The target is acyl carrier protein from Pseudomonadota: METLNSVKAILGTTLHLGDRIESLTPDSQLLGAIPELDSMAVVSLITSLEEHYGFAIDDDEISADTFATLGSLVDFVDRKLAS

The starting binder is a 125-residue nanobody (VHH): DVQLVESGGGLVQPGGSLRLSCAASGFTFSSYTMGWFRQAPGKEREFIGAINGSSGRTYYAISERGRFTISRDNSKNTLYLQMNSLRPEDTAVYYCAALTLDDDRVSLSFLYDYWGQGTLVTVSS

Structure prediction before any mutation:
């Protein structure tokens, strides 16, 4: 399964983006660029990723850079899955 | 207009104590988790601890366990940090911050909505 497609689906559901999710690419900016991605949304997204993939995300594993772009978020998930 | 204003910083000798205050205005103080962070010269901002608004539960960074006490007075919209047994490595700018989220992920600085301008604490002989 392609991580990009799964992460896009989770992101679109969490933020209620509807069709807007289709236009996002790995270069698309997230944190600070999408108003729906506020503090509560970030926590909800973390929880959704943990539940979907079956891993735990500790606070020391993430930063604002993790959520900077769709690509950086996908890269983080790929690293979690490889470990 | 949200404001967080830290005070109580200054020069203190090693082994000394200092109490910092953070005066808050422009939001419902009792509804927010309040946190303390610090940044030493040339280092990244470091979480010290936090106190939930609704539960009053406190959280402390492991490195500060036992030396620092966080408290709040919701009637005065004021957050406090009592620091004891101060060491030269505690020298930093200390910041208070406010988070709308009432969750256990209180150490993630990028989630805090409002920040003070900081108060300098210098621990030196």
């Amino acid at each position: 399964m392609e991580t990009l497609n799964s992460v896009k689906a989770i992101l679109g559901t969490t933020l209620h983006l509807g069709d807007r999710i289709e236009s996002l690419t790995p270069d698309s900016q997230l944190l600070g660029a999408i108003p729906e991605l506020d503090s509560m949304a970030v926590v909800s997204l973390i929880t959704s990723l943990e539940e979907h993939y079956g891993f735990a995300i500790d606070d020391d594993e993430i930063s604002a850079d993790t959520f900077a772009t769709l690509g950086s978020l996908v890269d983080f998930v790929d690293r979690k899955l490889a470990s | 207009d949200v404001q967080l204003v830290e005070s109580g910083g200054g020069l203190v000798q090693p082994g000394g104590s200092l109490r910092l205050s953070c005066a808050a205005s422009g939001f419902t103080f009792s509804s927010y988790t309040m946190g303390w962070f610090r940044q030493a010269p040339g280092k990244e901002r470091e979480f010290i601890g936090a106190i939930n608004g609704s539960s009053g539960r406190t959280y402390y960074a492991i490195s500060e366990r036992g030396r620092f006490t966080i408290s709040r007075d919701n009637s005065k919209n004021t957050l406090y940090l009592q620091m004891n047994s101060l060491r030269p490595e505690d020298t930093a700018v200390y910041y208070c911050a406010a988070l709308t989220l009432d969750d256990d992920r209180v150490s993630l600085s990028f989630l805090y909505d409002y920040w003070g301008q900081g108060t300098l604490v210098t621990v030196s002989s």

The site on the target combines helices and loops. It offers nonpolar side chains (Leu31, Met40, Val42, Val43, Ile46, Ile57, Ile62, Ala64 and Phe67), two serines (Ser39 and Ser63) and three acids (Glu50, Asp58 and Asp59). The nanobody meets this surface with its CDR3 loop. Residues are numbered sequentially along each chain, without an antibody numbering scheme.

Nothing here comes from an experiment: structures and binding effects alike are computed predictions. Each variant is made from the best design so far, called the parent, and ranked against it. Substitutions are always in the binder.

Problem: Binder Arg57, in CDR2, has no lasting contact with the target. What does R57S do?

Solution: The variant is level with the parent by the score, and the parent stays. Serine makes no steady contact either, which suggests that the long, charged side chain matters little here.

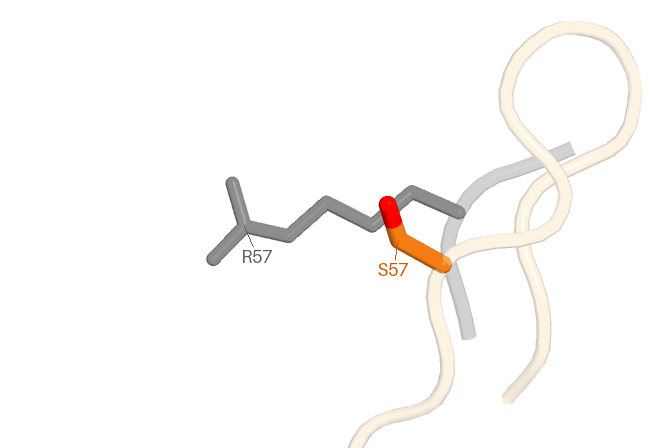
R57S, with the old side chain gray and the new one orange; target residues, blue in close-ups, are too distant to appear here. Here and below, any dashes link polar atoms that lie close in one sampled model; the discussion ignores those that don't recur across predictions.

Problem: Phe110, in CDR3, rests against target Leu31, Val42, Ser63, Ala64 and Phe67. How does F110M compare?

Solution: It is far inferior by the score, and the complex can no longer be modelled with confidence. Methionine is also hydrophobic, but its flexible chain probably cannot fill this patch as a flat, rigid phenyl ring does.

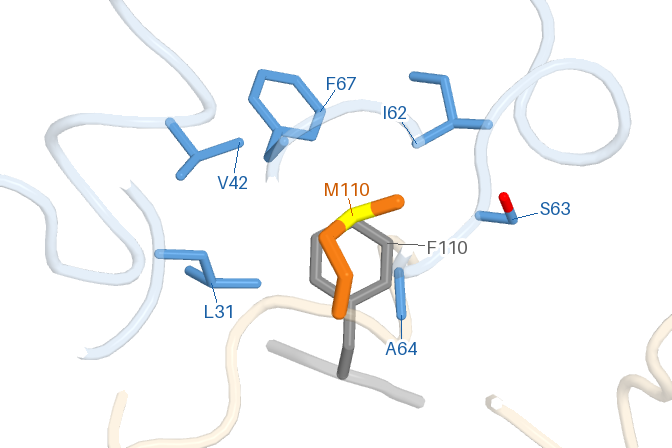
F110M among target Leu31, Val42, Ile62, Ser63, Ala64 and Phe67.

Problem: In CDR3, Ser107 hydrogen-bonds to target Asp59, while Leu108 lies against target Asp59 and Ile62. What happens with S107Y/L108K?

Solution: By the score, the pair is far inferior, and no reliable binding mode emerges. Tyrosine may be too large to reproduce serine's hydrogen bond, and lysine brings a charge to a partly nonpolar contact. Either could be responsible.

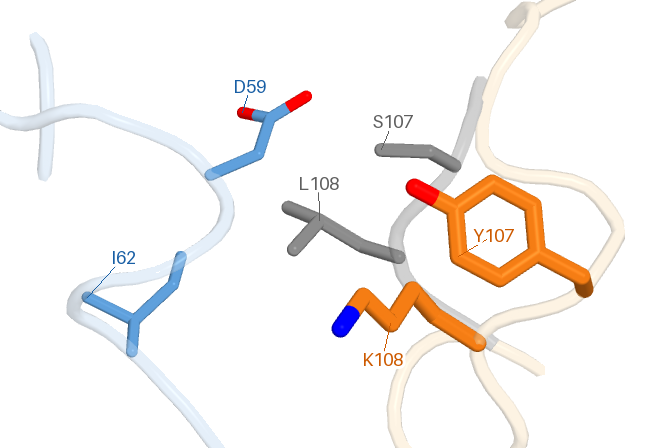
S107Y/L108K beside target Asp59 and Ile62.

Problem: L108Q changes only the leucine that touches target Asp59 and Ile62. How does glutamine fare?

Solution: This variant is inferior by the score, and its placement on the target is uncertain. Glutamine is similar in size but ends in a polar amide, so the likely loss is leucine's compact, nonpolar fit against target Ile62.

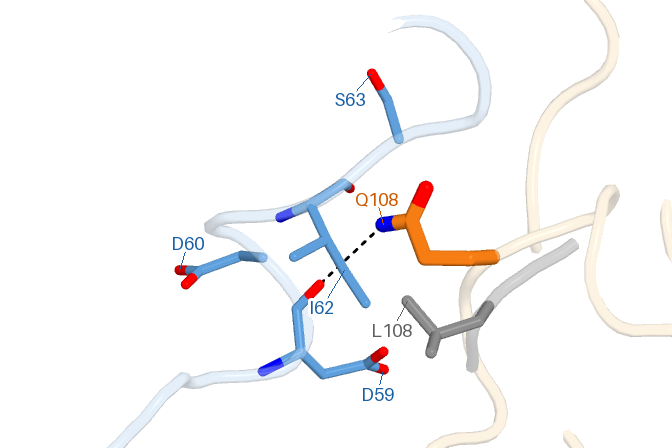
L108Q with target Asp59, Asp60, Ile62 and Ser63.

Problem: F110Y/D113S adds a hydroxyl to the ring facing target Leu31, Val42 and Phe67, and replaces a CDR3 aspartate that grazes target Ser39. Where does it rank?

Solution: It comes out far inferior by the score, without a dependable model of the complex. Burying a hydroxyl among nonpolar groups is a plausible cost, although this variant cannot separate that from losing Asp113.

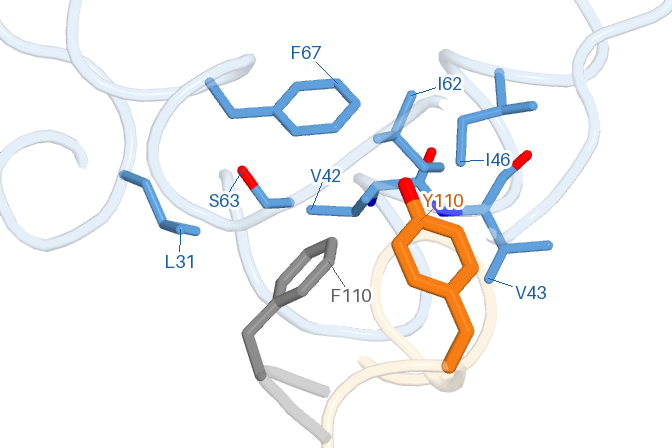
F110Y, laid onto the parent's pose, near target Leu31, Val42, Ile46 and Phe67.

Problem: Thr100, in CDR3, makes no steady contact with the target. What is the effect of T100I?

Solution: The variant is superior by the score and becomes the parent. Ile100 only brushes target Ser39, too little to explain the result. Isoleucine keeps threonine's branched shape without the hydroxyl, which may help the loop pack.

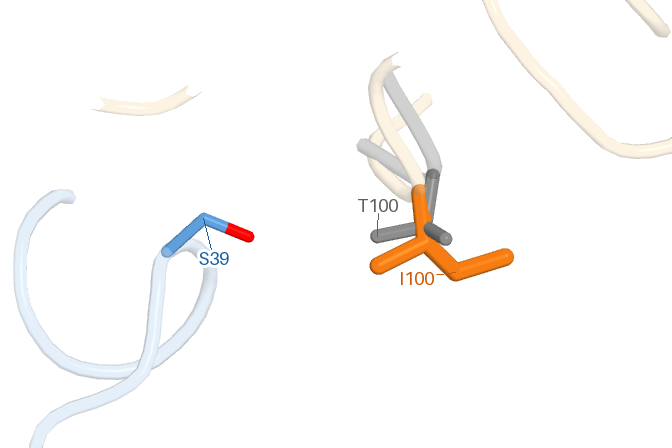
T100I next to target Ser39.

Problem: Asp103, in CDR3, lightly touches target Val43, and Ser107 hydrogen-bonds to target Asp59. What comes of D103L/S107Y?

Solution: The result is far inferior by the score, with no trustworthy placement of the binder. Both variants containing S107Y fare badly, which casts suspicion on a bulky ring at that position, but neither tests it alone.

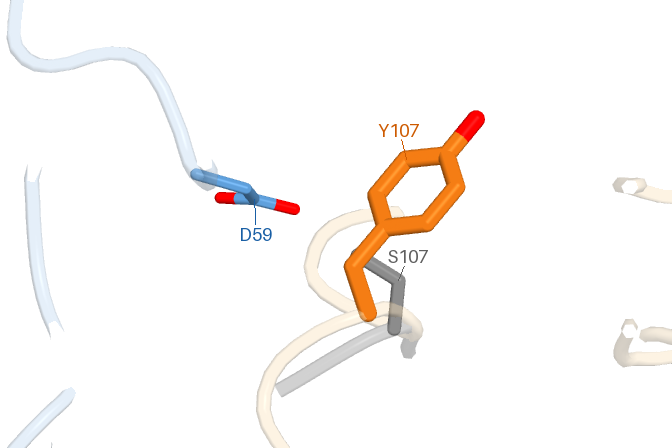
S107Y beside target Asp59.

Problem: In CDR3, Leu101 contacts target Met40 and Val43. Arg105 leans on target Ile46 and Asp59, forms salt bridges with target Glu50 and Asp59, and hydrogen-bonds to the backbone of target Ile57. How does L101F/R105V do?

Solution: It is far inferior by the score and yields no convincing complex. Valine has neither the reach nor the charge for arginine's polar contacts, which is a likely cause, though the larger residue at 101 may contribute.

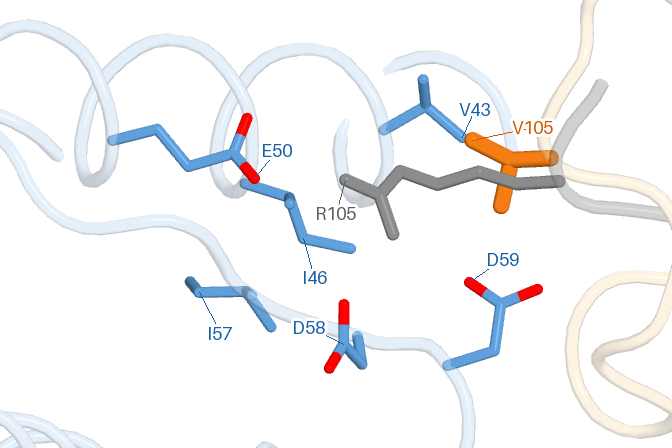
R105V with target Val43, Ile46, Glu50, Ile57, Asp58 and Asp59.

Problem: L108K/F110H alters the leucine on target Ile62 and the phenylalanine on the patch around target Val42 and Phe67. What follows?

Solution: By the score this variant is far inferior, and its binding geometry is unresolved. Making both hydrophobic side chains more polar probably undermines their packing, even with target acids nearby for lysine to pair with.

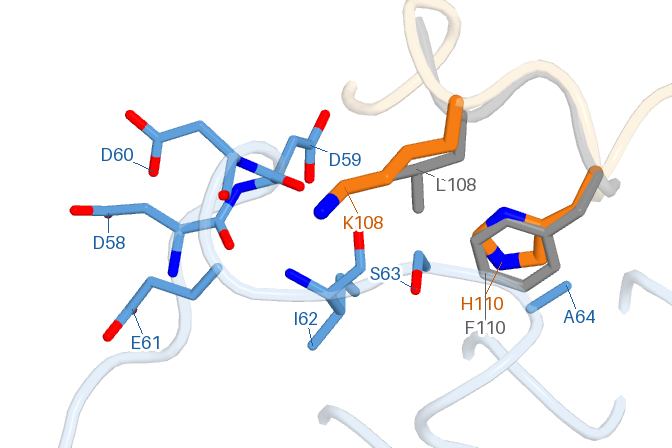
L108K/F110H, laid onto the parent's pose, along target residues Asp58 to Ala64.

Problem: Binder Ser55, in CDR2, has no stable target contact, and Asp103 just reaches target Val43. What does S55G/D103G bring?

Solution: The double substitution is superior by the score, and both glycines are carried forward. Neither contacts the target steadily, and Arg105 loses its packing against target Ile46, so the contacts do not explain the gain. Glycine's backbone freedom or one less negative charge near an acidic target might help, but neither substitution can be credited alone.

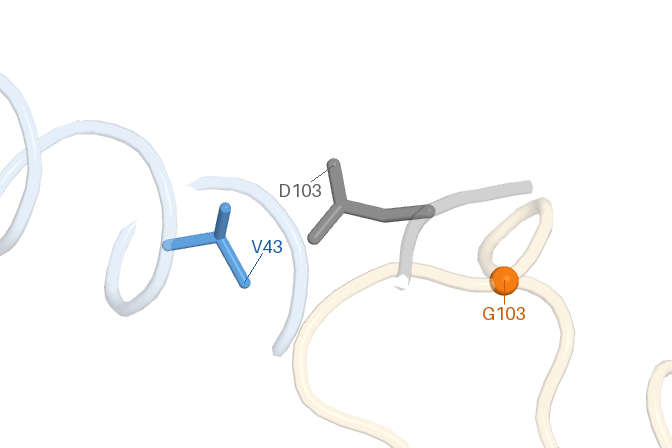
D103G near target Val43.

Problem: Leu99, near the start of CDR3, has no persistent contact with the target. How does L99A rank?

Solution: It is far superior by the score and becomes the new parent. Ala99 makes no steady contact either, but binder Asp102 takes over from Leu101 in packing against target Met40. That shift suggests an indirect effect, in which a smaller side chain lets the loop settle differently.

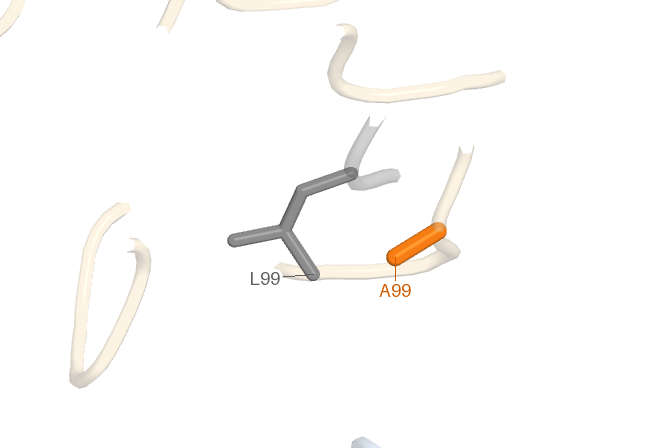
L99A, with no target residue close enough to be drawn.

Problem: Arg105 now rests on target Val43 while keeping its salt bridges and hydrogen bond. Leu111, also in CDR3, touches target Ser39 and Val42, and its backbone hydrogen-bonds to that serine. What does R105M/L111H do?

Solution: The pair is far inferior by the score, and the binder cannot be placed reliably. Methionine cannot form salt bridges, and histidine may suit target Val42 less well than leucine, so both could contribute.

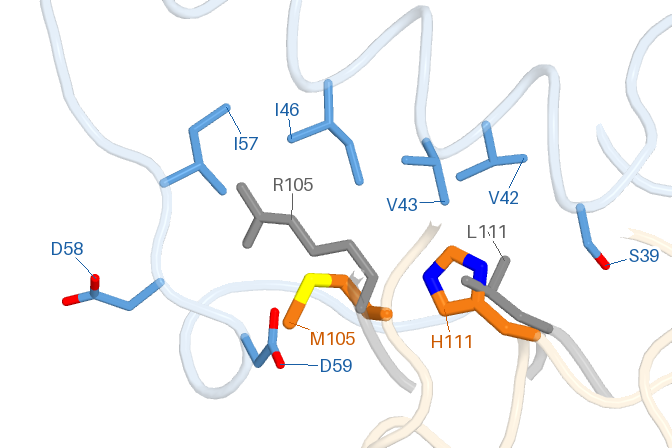
R105M/L111H, laid onto the parent's pose, with target Ser39, Val42, Val43, Ile57 and Asp59.

Problem: F110T puts threonine where the ring meets target Leu31, Val42, Ser63, Ala64 and Phe67. What is the outcome?

Solution: Threonine is far inferior by the score, leaving the arrangement of the complex in doubt. A short, partly polar side chain presumably leaves much of the patch uncovered.

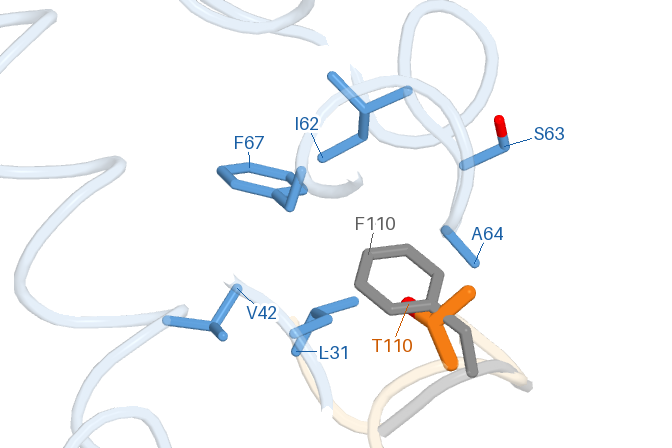
F110T, laid onto the parent's pose, facing target Leu31, Val42, Ala64 and Phe67.

Problem: R105H/L111Y replaces the arginine paired with target Glu50 and Asp59 and the leucine on target Ser39 and Val42. How do two rings fare?

Solution: By the score they are far inferior, and no well-defined complex is predicted. Histidine is shorter than arginine and mostly neutral, so it is unlikely to bridge both acids. Tyrosine may also crowd the space that leucine occupies.

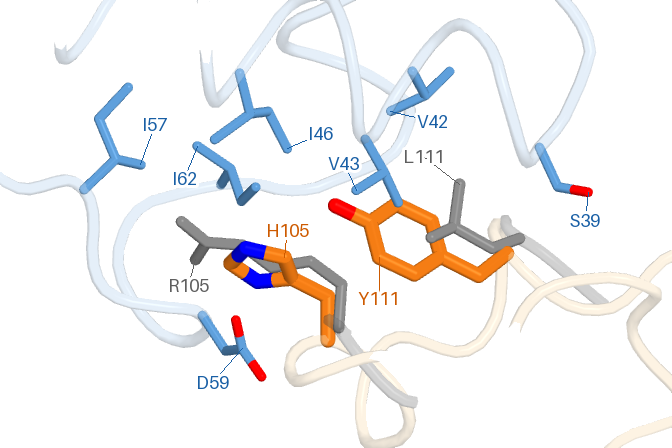
R105H/L111Y with target Ser39, Val42, Val43, Ile46, Ile57, Asp59 and Ile62.

Problem: Leu108 sits on target Asp59 and Ile62, and Asp113 skims target Ser39. Where does L108F/D113Q land?

Solution: It is inferior by the score. Gln113 has no steady contact, while Phe108 spreads across target Ile46, Ile57, Asp58, Asp59 and Ile62. Asp104 gains packing with target Val43, Ser107 does so with target Asp59, and Arg105 gains a hydrogen bond to target Thr47.

However, Arg105 loses its salt bridge to target Asp59 and its hydrogen bond to target Ile57, and Phe110 leaves target Leu31. The larger ring may win its contacts by displacing more valuable ones, though two residues change here.

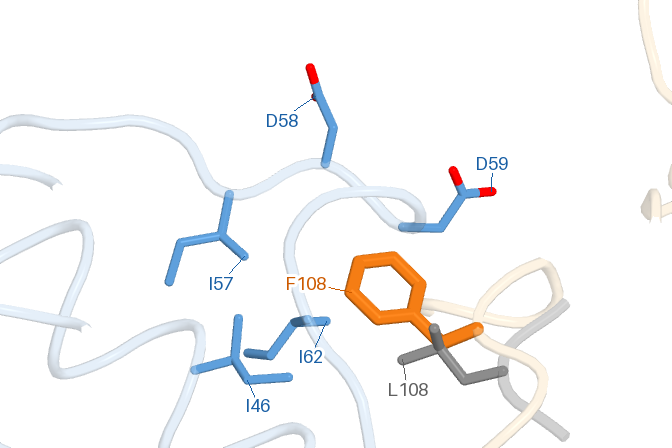
L108F against target Ile46, Ile57, Asp58, Asp59 and Ile62.

Problem: Asp104, in CDR3, makes only glancing contact with target Val43. What happens with D104V?

Solution: The substitution is inferior by the score. Val104 does pack against target Val43, but Leu101 loses the contact it has with target Ser39 in the parent. The new hydrophobic pairing may pull the loop out of a better position.

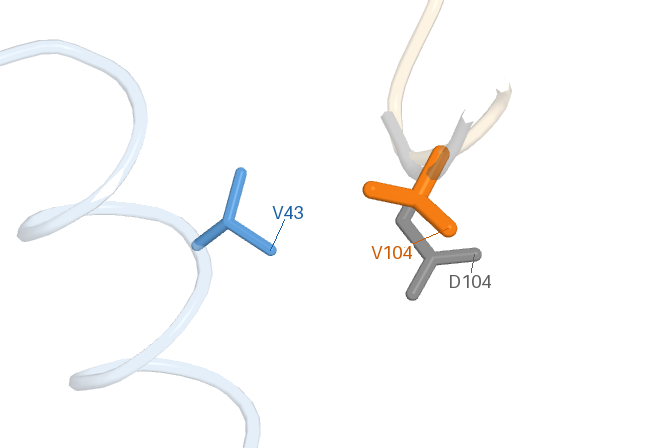
D104V beside target Val43.

Problem: Arg105 touches target Val43 and makes polar links to target Glu50, Asp59 and the Ile57 backbone. What does R105M do alone?

Solution: It is far inferior by the score. Met105 nestles against target Val43, Ile46 and Ile62, but all three polar links disappear. Ile100 replaces Asp102 on target Met40, and Leu101 leaves target Ser39. Added nonpolar packing apparently cannot make up for arginine's charged, hydrogen-bonding tip.

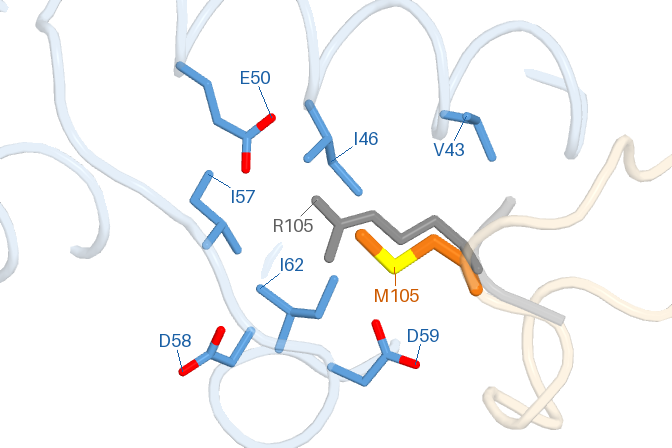
R105M with target Val43, Ile46, Glu50, Ile57, Asp59 and Ile62.

Problem: Asp113 has just a faint contact with target Ser39. How does D113Q compare on its own?

Solution: The variant is about equal by the score, so the parent is kept. Gln113 has no lasting target contact. This neutral result points to L108F as the likely source of the loss in L108F/D113Q.

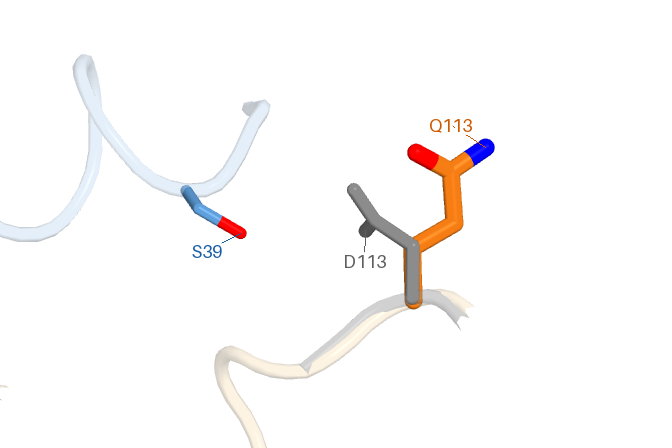
D113Q near target Ser39.

The best design carries S55G/L99A/T100I/D103G, has a confidently predicted interface, and is far superior to the start by the score: DVQLVESGGGLVQPGGSLRLSCAASGFTFSSYTMGWFRQAPGKEREFIGAINGSGGRTYYAISERGRFTISRDNSKNTLYLQMNSLRPEDTAVYYCAAAILDGDRVSLSFLYDYWGQGTLVTVSS

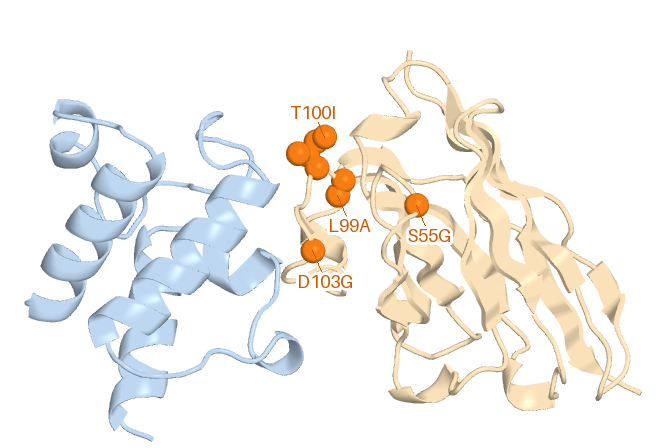
The whole final complex, with the target pale blue, the binder pale orange and the side chains that differ from the start as orange spheres.

Against this target, the predictions favor a CDR3 that combines a charged anchor with closely fitted hydrophobic residues. Position 105 calls for arginine, which reaches target Glu50, Asp59 and the Ile57 backbone. Position 110 calls for phenylalanine on the patch around target Leu31, Val42 and Phe67, and position 108 for a medium-sized nonpolar residue, leucine, against target Ile62. Ser107 on target Asp59 and Leu111 on target Ser39 and Val42 also look worth keeping, although they are changed only in pairs. Leu101 and Asp102 add packing on target Ser39 and Met40, respectively.

The predicted gains come from positions with little or no direct contact: alanine at 99, isoleucine at 100, and glycines at binder positions 55 and 103 taken together. The predictions argue against removing the charge at 105, replacing the phenyl ring at 110, putting polar or bulkier residues at 108, and adding hydrophobic contacts at the expense of existing ones.